# Stepwise replacements in a minibinder against ribosomal protein uS13c

The target is small ribosomal subunit protein uS13c from Cyanidium caldarium.

Target sequence: MVRIAGRELPTNKRVDIALNYIYGIGPWRSRQILKELKVDFSTRVKDLLVGEIAAIREYIERNYVVESDLRRFELLNIKRLIEINSYKGKRHKMLLPVRGQRTRTNARTRRGVKRIIDLKGV

Starting binder sequence: SEEEERFDRVLKRVIKEAAREQGFSDETASRIAWTLAGAVLDFPDGPISQAILEVYADRIEEGLEEEAQ

Predicted structure:
């Protein structure tokens, strides 16, 4: 039985998928964790070595924040600013990297330059 | 990708600094930064992720320019 950050992981699933069952951890973070720990993404949770389980658990528990602290940070700063920015209707999706490797230069050249200038020129 | 790893590093730095400014301990600030940077990379369209990008846009842009030097 593998329990990490208060969540019991599905033992028959690949470890890269099973980590997504932890609240706030999705595909990108799961792969980053496994890459840093040099754990094969395709290994099933039940087939993980004891040392690999311990490394994954320690990594996540060292970095994982309790919900109360996260909520306090969000409520004090981000929530209030969401209300202000929703009034203006502006979004900053242009700062996000392109998922995958497809059209990074296309997105960065045209969209990024214009939007950065707009932000700075306010 | 390398671009995503750079974005992660910058996000964590910016968010940790913001949490420290709000009075969180260094350890708690690091945990907040790790969690929220991951949220932005994993769930970019979510309301929290969009708020982070909006609130800290200037610091994130500055950090990305520094990393690209």
């Amino acid at each position: 039985m593998v329990r990490i950050a208060g969540r019991e992981l599905p033992t028959n699933k690949r470890v890269d998928i099973a980590l997504n069952y932890i609240y706030g951890i999705g595909p990108w973070r799961s792969r980053q964790i496994l890459k840093e720990l040099k754990v094969d993404f395709s290994t099933r949770v039940k087939d993980l070595l004891v040392g690999e389980i311990a490394a994954i658990r320690e990594y996540i528990e060292r970095n994982y924040v309790v919900e109360s602290d996260l909520r306090r940070f969000e409520l004090l700063n981000i929530k209030r600013l969401i209300e202000i920015n929703s009034y203006k209707g502006k979004r900053h999706k242009m700062l996000l990297p392109v998922r995958g490797q497809r059209t990074r230069t296309n997105a960065r050249t045209r969209r990024g330059v214009k939007r950065i200038i707009d932000l700075k020129g306010v | 990708s390398e671009e995503e790893e750079r974005f992660d590093r910058v996000l964590k730095r910016v968010i940790k600094e913001a949490a420290r400014e709000q009075g969180f301990s260094d350890e708690t600030a690091s945990r907040i930064a790790w969690t929220l940077a991951g949220a932005v990379l994993d769930f970019p369209d979510g309301p929290i992720s969009q708020a982070i990008l909006e609130v800290y846009a200037d610091r994130i842009e500055e950090g990305l320019e520094e990393e690209a030097q």

Every structure and binding outcome here is a prediction, not a measurement.

## Q to N at position 22, T to I at 35, Q to P at 50, Y to F at 56

Predicted affinity decreases sharply, and the starting binder remains the parent sequence. The mutant cannot be placed reliably, so contacts offer no explanation. Proline might disturb the binder's third helix, where Q50 lay against target K93.

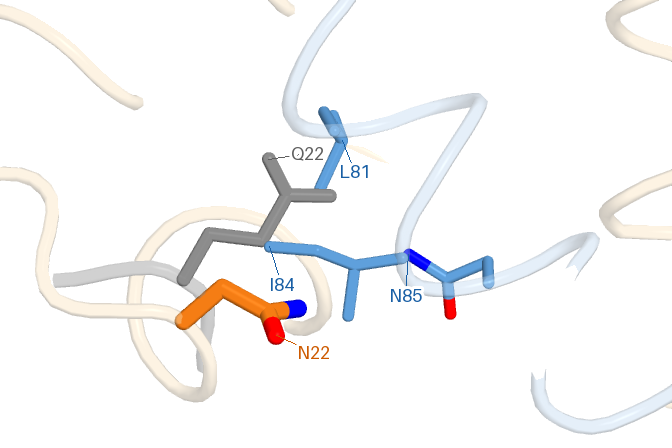
Q to N at position 22, with the old binder overlaid on the new pose: old side chain gray, new orange, and target L81, I84 and N85 blue. Here and below, any dashes link polar atoms that lie close in one sampled model; the description keeps to bonds found in a majority of the models.

## F to L at position 24, L to F at 41, V to A at 55, A to E at 68

Predicted affinity barely changes, so the parent sequence stays. In a shifted pose, the smaller L24 and A55 give up target D69, F73 and L81, while the larger F41 reaches target K120, perhaps compensating.

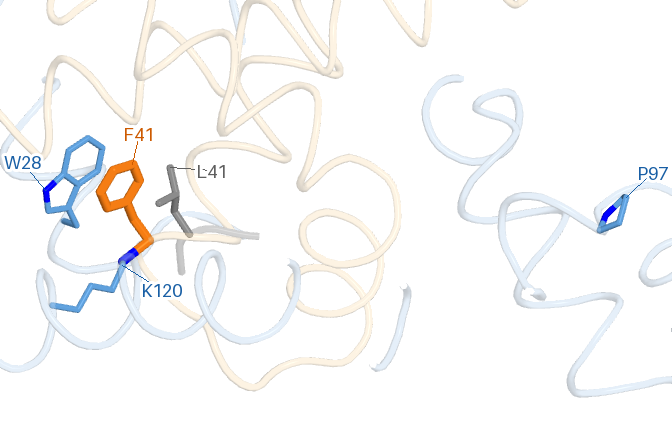
L to F at position 41, with target W28, P97 and K120.

## E to L at position 4, I to V at 15, T to L at 35

Predicted affinity increases greatly, and this mutant becomes the parent sequence. In the second helix, L35 trades target V65 for G24, Y64 and L70, a largely nonpolar patch that plausibly suits leucine. In the first helix, L4 still meets target W28, without the hydrogen bond, and V15 keeps target F73. The pose also shifts, so no single replacement earns the credit.

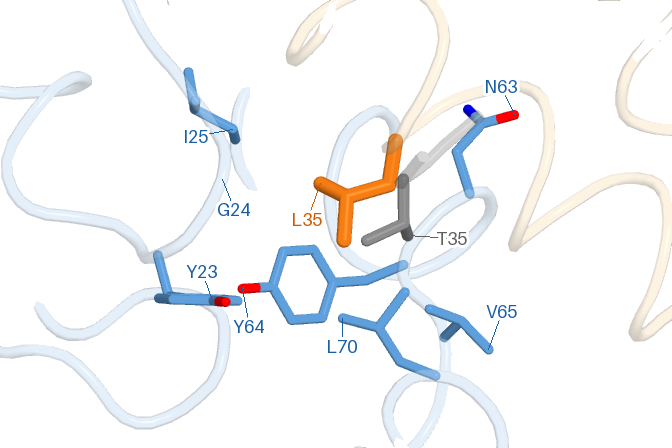
T to L at position 35, with target G24, Y64, V65 and L70.

## E to A at position 3, K to Q at 12, E to M at 54, E to L at 61

The calculation shows no clear preference, and the mutant is set aside. Binder M54 adds packing against target V113, but L61 exchanges a salt bridge to target R111 for contact with G112 and I116. These effects may cancel.

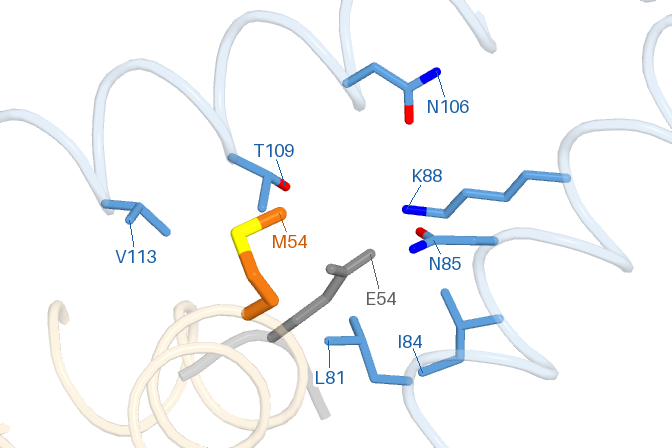
E to M at position 54, with target L81 and V113.

## L to T at position 35, L to I at 41

Predicted affinity holds level, and the parent sequence stands. Binder T35 hydrogen-bonds to the backbone of target V65, while I41 adds packing against target K120. Leucine at 35 alone therefore seems unlikely to explain the earlier gain.

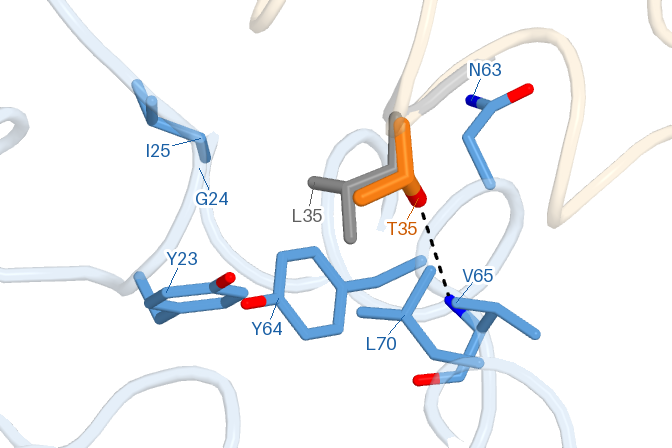
L to T at position 35, with target Y64, V65 and L70.

## L to E at position 35, G to V at 38, D to E at 42, E to L at 54

This mutant is strongly disfavored by the calculation and is dropped. No dependable pose emerges. Possibly E35 buries a charge near target L70, or the longer E42 spoils aspartate's hydrogen bonds to the backbone of target G26, W28 and R29.

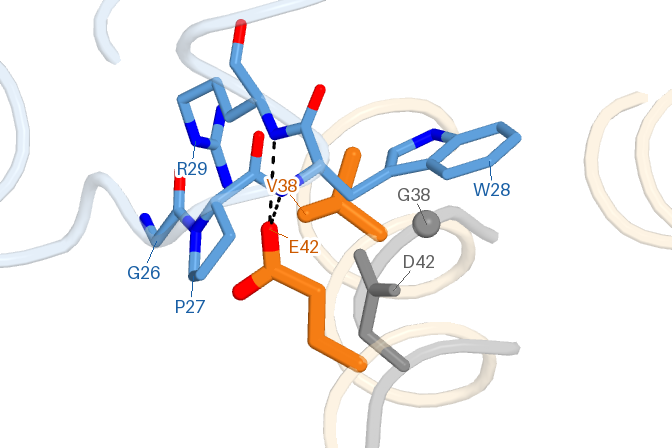
D to E at position 42 and G to V at 38, with target G26 to R29 and the old binder overlaid on the new pose.

## D to A at position 8, L to A at 35, V to W at 55

Predicted affinity is far lower, leaving the parent sequence in place. The pose is uncertain, but binder A8 cannot keep the salt bridge to target R29, A35 offers less packing surface, and W55 may crowd target R80, L81 and I84.

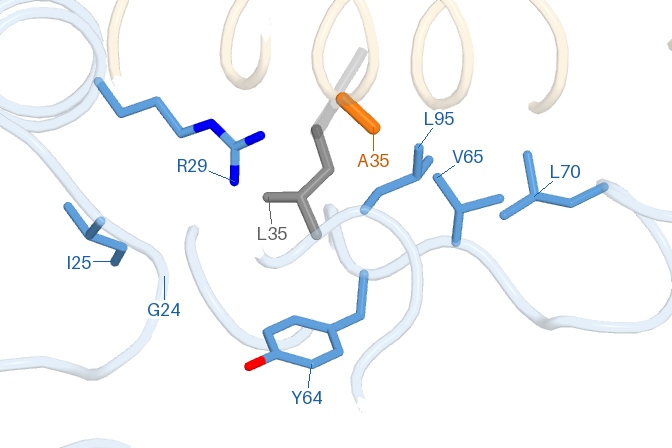
L to A at position 35, with target G24, Y64 and L70.

## F to L at position 7, L to T at 35

Predicted affinity is essentially unchanged, and neither replacement is kept. Binder L7 settles against target V113 and I116, where phenylalanine only grazed I116. Binder T35 again hydrogen-bonds to target V65, possibly offsetting the lost leucine packing.

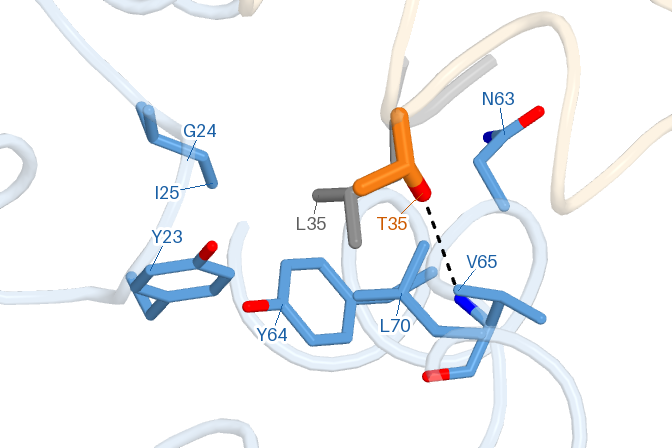
L to T at position 35, with target G24, Y64 and V65.

## L to M at position 4, E to M at 5, P to I at 47

The mutant is neither favored nor disfavored by the calculation and is not adopted. Binder M4 reaches target L119 and K120, and I47 rests on target I78. Losing the salt bridge from binder E5 to target K35 may balance these gains.

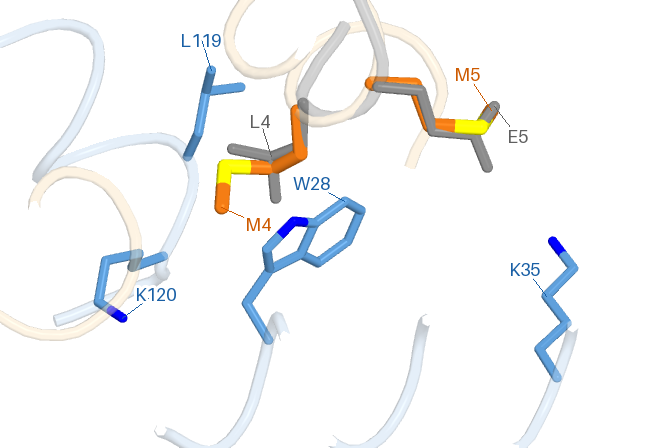
L to M at position 4 and E to M at 5, with target W28, K35, L119 and K120.

## F to L at position 7, K to Q at 12, A to M at 39, I to L at 48

Predicted affinity is higher, making this the parent sequence. Binder L7 fits against target V113, I116 and I117, and Q12 removes a positive charge near target R29. In the second helix, M39 extends to target Y23 and G24, while L48 in the third keeps target E74. Fuller packing and less repulsion may both help, though the replacements at 7 and 12 also appeared in neutral mutants.

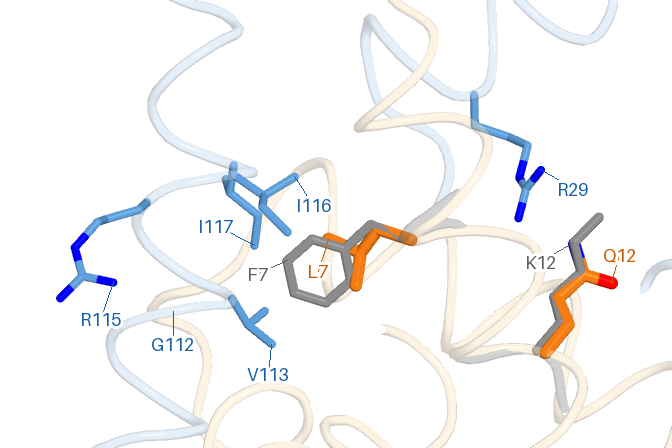
F to L at position 7 and K to Q at 12, with target R29, V113, I116 and I117.

## D to E at position 8, Q to E at 22, L to T at 35, L to F at 41

Predicted affinity decreases steeply, so the mutant is discarded. Binder E22 gains a salt bridge to target R80 but leaves F73, and binder T35 loses target G24 and L70. Positions 8 and 41 keep their partners. Reduced nonpolar packing is a possible cause, although T35 was tolerated earlier.

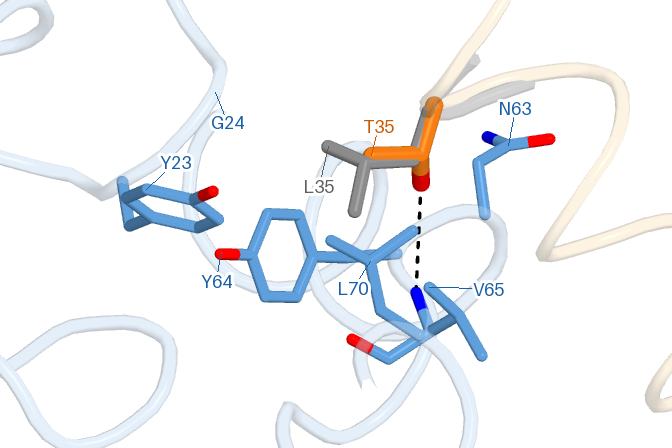
L to T at position 35, with target G24, V65 and L70.

## L to I at position 41, E to M at 54, E to L at 61

With predicted affinity about the same, the parent sequence is retained. In the third helix, M54 gives up salt bridges to target K88 and R110, and L61 loses a hydrogen bond to target T109. New packing against target R108, G112 and V113 may compensate.

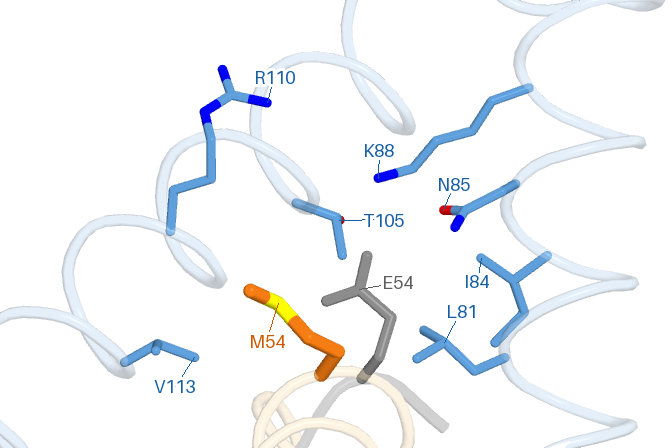
E to M at position 54, with target L81, K88, R110 and V113.

## L to T at position 35, F to D at 43

Predicted affinity is much lower, and both replacements are dropped. In a binder loop, F43 covered target G24, I25 and G26, whereas aspartate finds no lasting partner. Binder T35 also loses target L70, so the mutant may strip too much packing from neighboring sites.

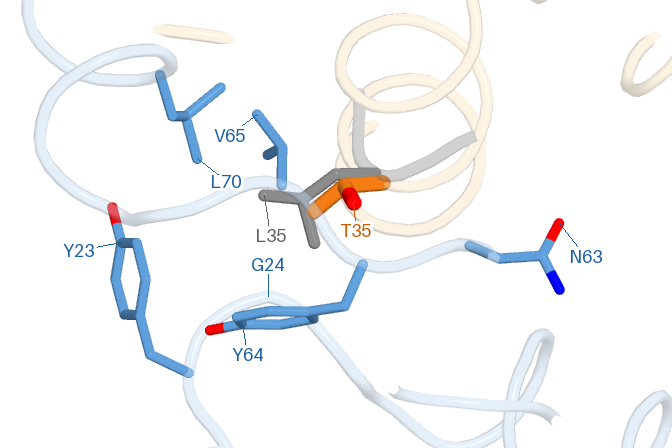
L to T at position 35, with target G24, Y64, V65 and L70.

## L to K at position 41, D to Y at 42

The pair is heavily disfavored by the calculation and is not kept. There is no trustworthy pose, but bulky Y42 probably cannot reproduce aspartate's backbone hydrogen bonds, and it lacks the charge to pair with target K120. Binder K41 may repel that same lysine.

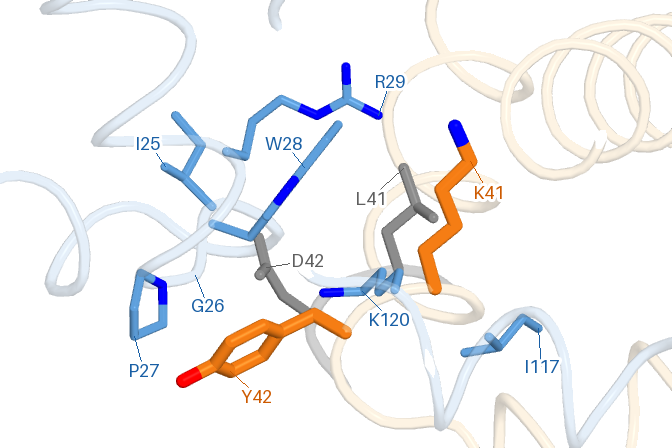
D to Y at position 42 and L to K at 41, with target G26, W28, R29 and K120.

## L to A at position 4, F to D at 43

Predicted affinity hardly moves, and the parent sequence stays. Binder A4 keeps only target W28, and D43 again lacks a stable contact. The contacts do not explain this tolerance, but it suggests that the earlier decrease with D43 also involved T35.

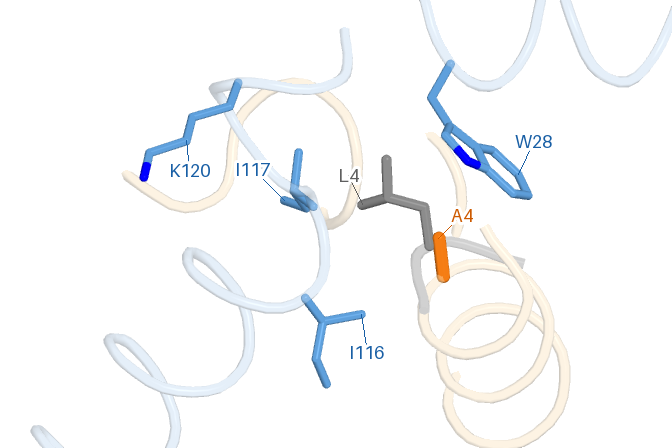
L to A at position 4, with target W28, I116 and K120.

## E to A at position 3, A to I at 51

Predicted affinity increases slightly, and the mutant becomes the parent sequence. In the third helix, I51 lies against target N77 and I78, where alanine met L81, while binder A3 gives up target L119. The larger isoleucine may fill its site better, but its effect is not isolated.

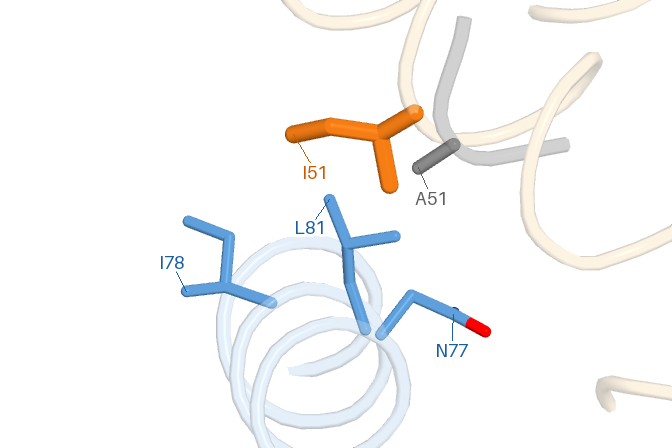
A to I at position 51, with target N77, I78 and L81.

## A to V at position 3, L to V at 7, E to T at 54, A to L at 57

Predicted affinity is similar, so nothing is carried forward. Binder T54 loses the salt bridge to target R110, and L57 leaves target N106 and T109. Binder D45 now pairs with that arginine, perhaps making up the difference.

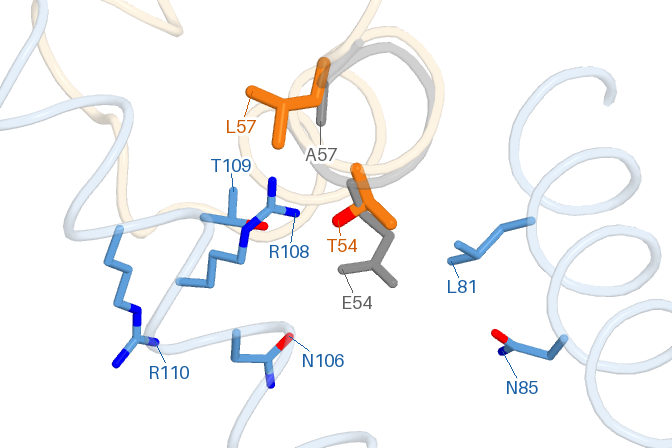
E to T at position 54 and A to L at 57, with target L81, N106, T109 and R110.

## The final sequence and what the target favors

The best design is the last parent sequence, carrying A3, L4, L7, Q12, V15, L35, M39, L48 and I51. Its predicted affinity is far higher than the starting binder's, and its interface is modelled with confidence.

Final sequence: SEALERLDRVLQRVVKEAAREQGFSDETASRIAWLLAGMVLDFPDGPLSQIILEVYADRIEEGLEEEAQ

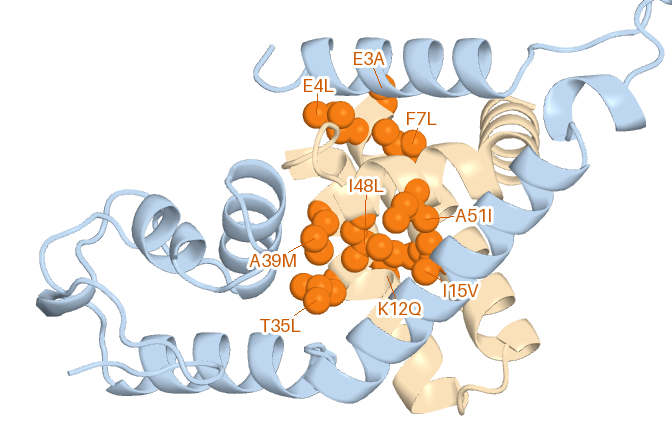
The final complex, with the target pale blue, the binder pale orange and side chains that differ from the start as orange spheres.

The predictions favor a second helix that presents nonpolar W34, L35 and M39 to the target surface around G24, I25, Y59 and Y64. Binder R31 and D42 flank them with hydrogen bonds to the target backbone. Binder V15, F24, I32 and L36 gather around target F73, L4 and L7 cover target W28, V113 and I117, and I51 meets target I78. Near target R29, the favored binder has an acidic D8 and a neutral Q12. Several of these positions, including 31 and 34, are never varied, so their roles rest on contacts alone.

The calculations argue against replacing binder D42 or placing glutamate or alanine at 35, although each was tested only alongside other replacements. Threonine at 35 and aspartate at 43 are tolerated in some settings but strongly disfavored together. Mutants that trade the glutamates at 54 and 61 for nonpolar side chains show no predicted gain, so added hydrophobic surface appears to help only where it fits without costing polar contacts.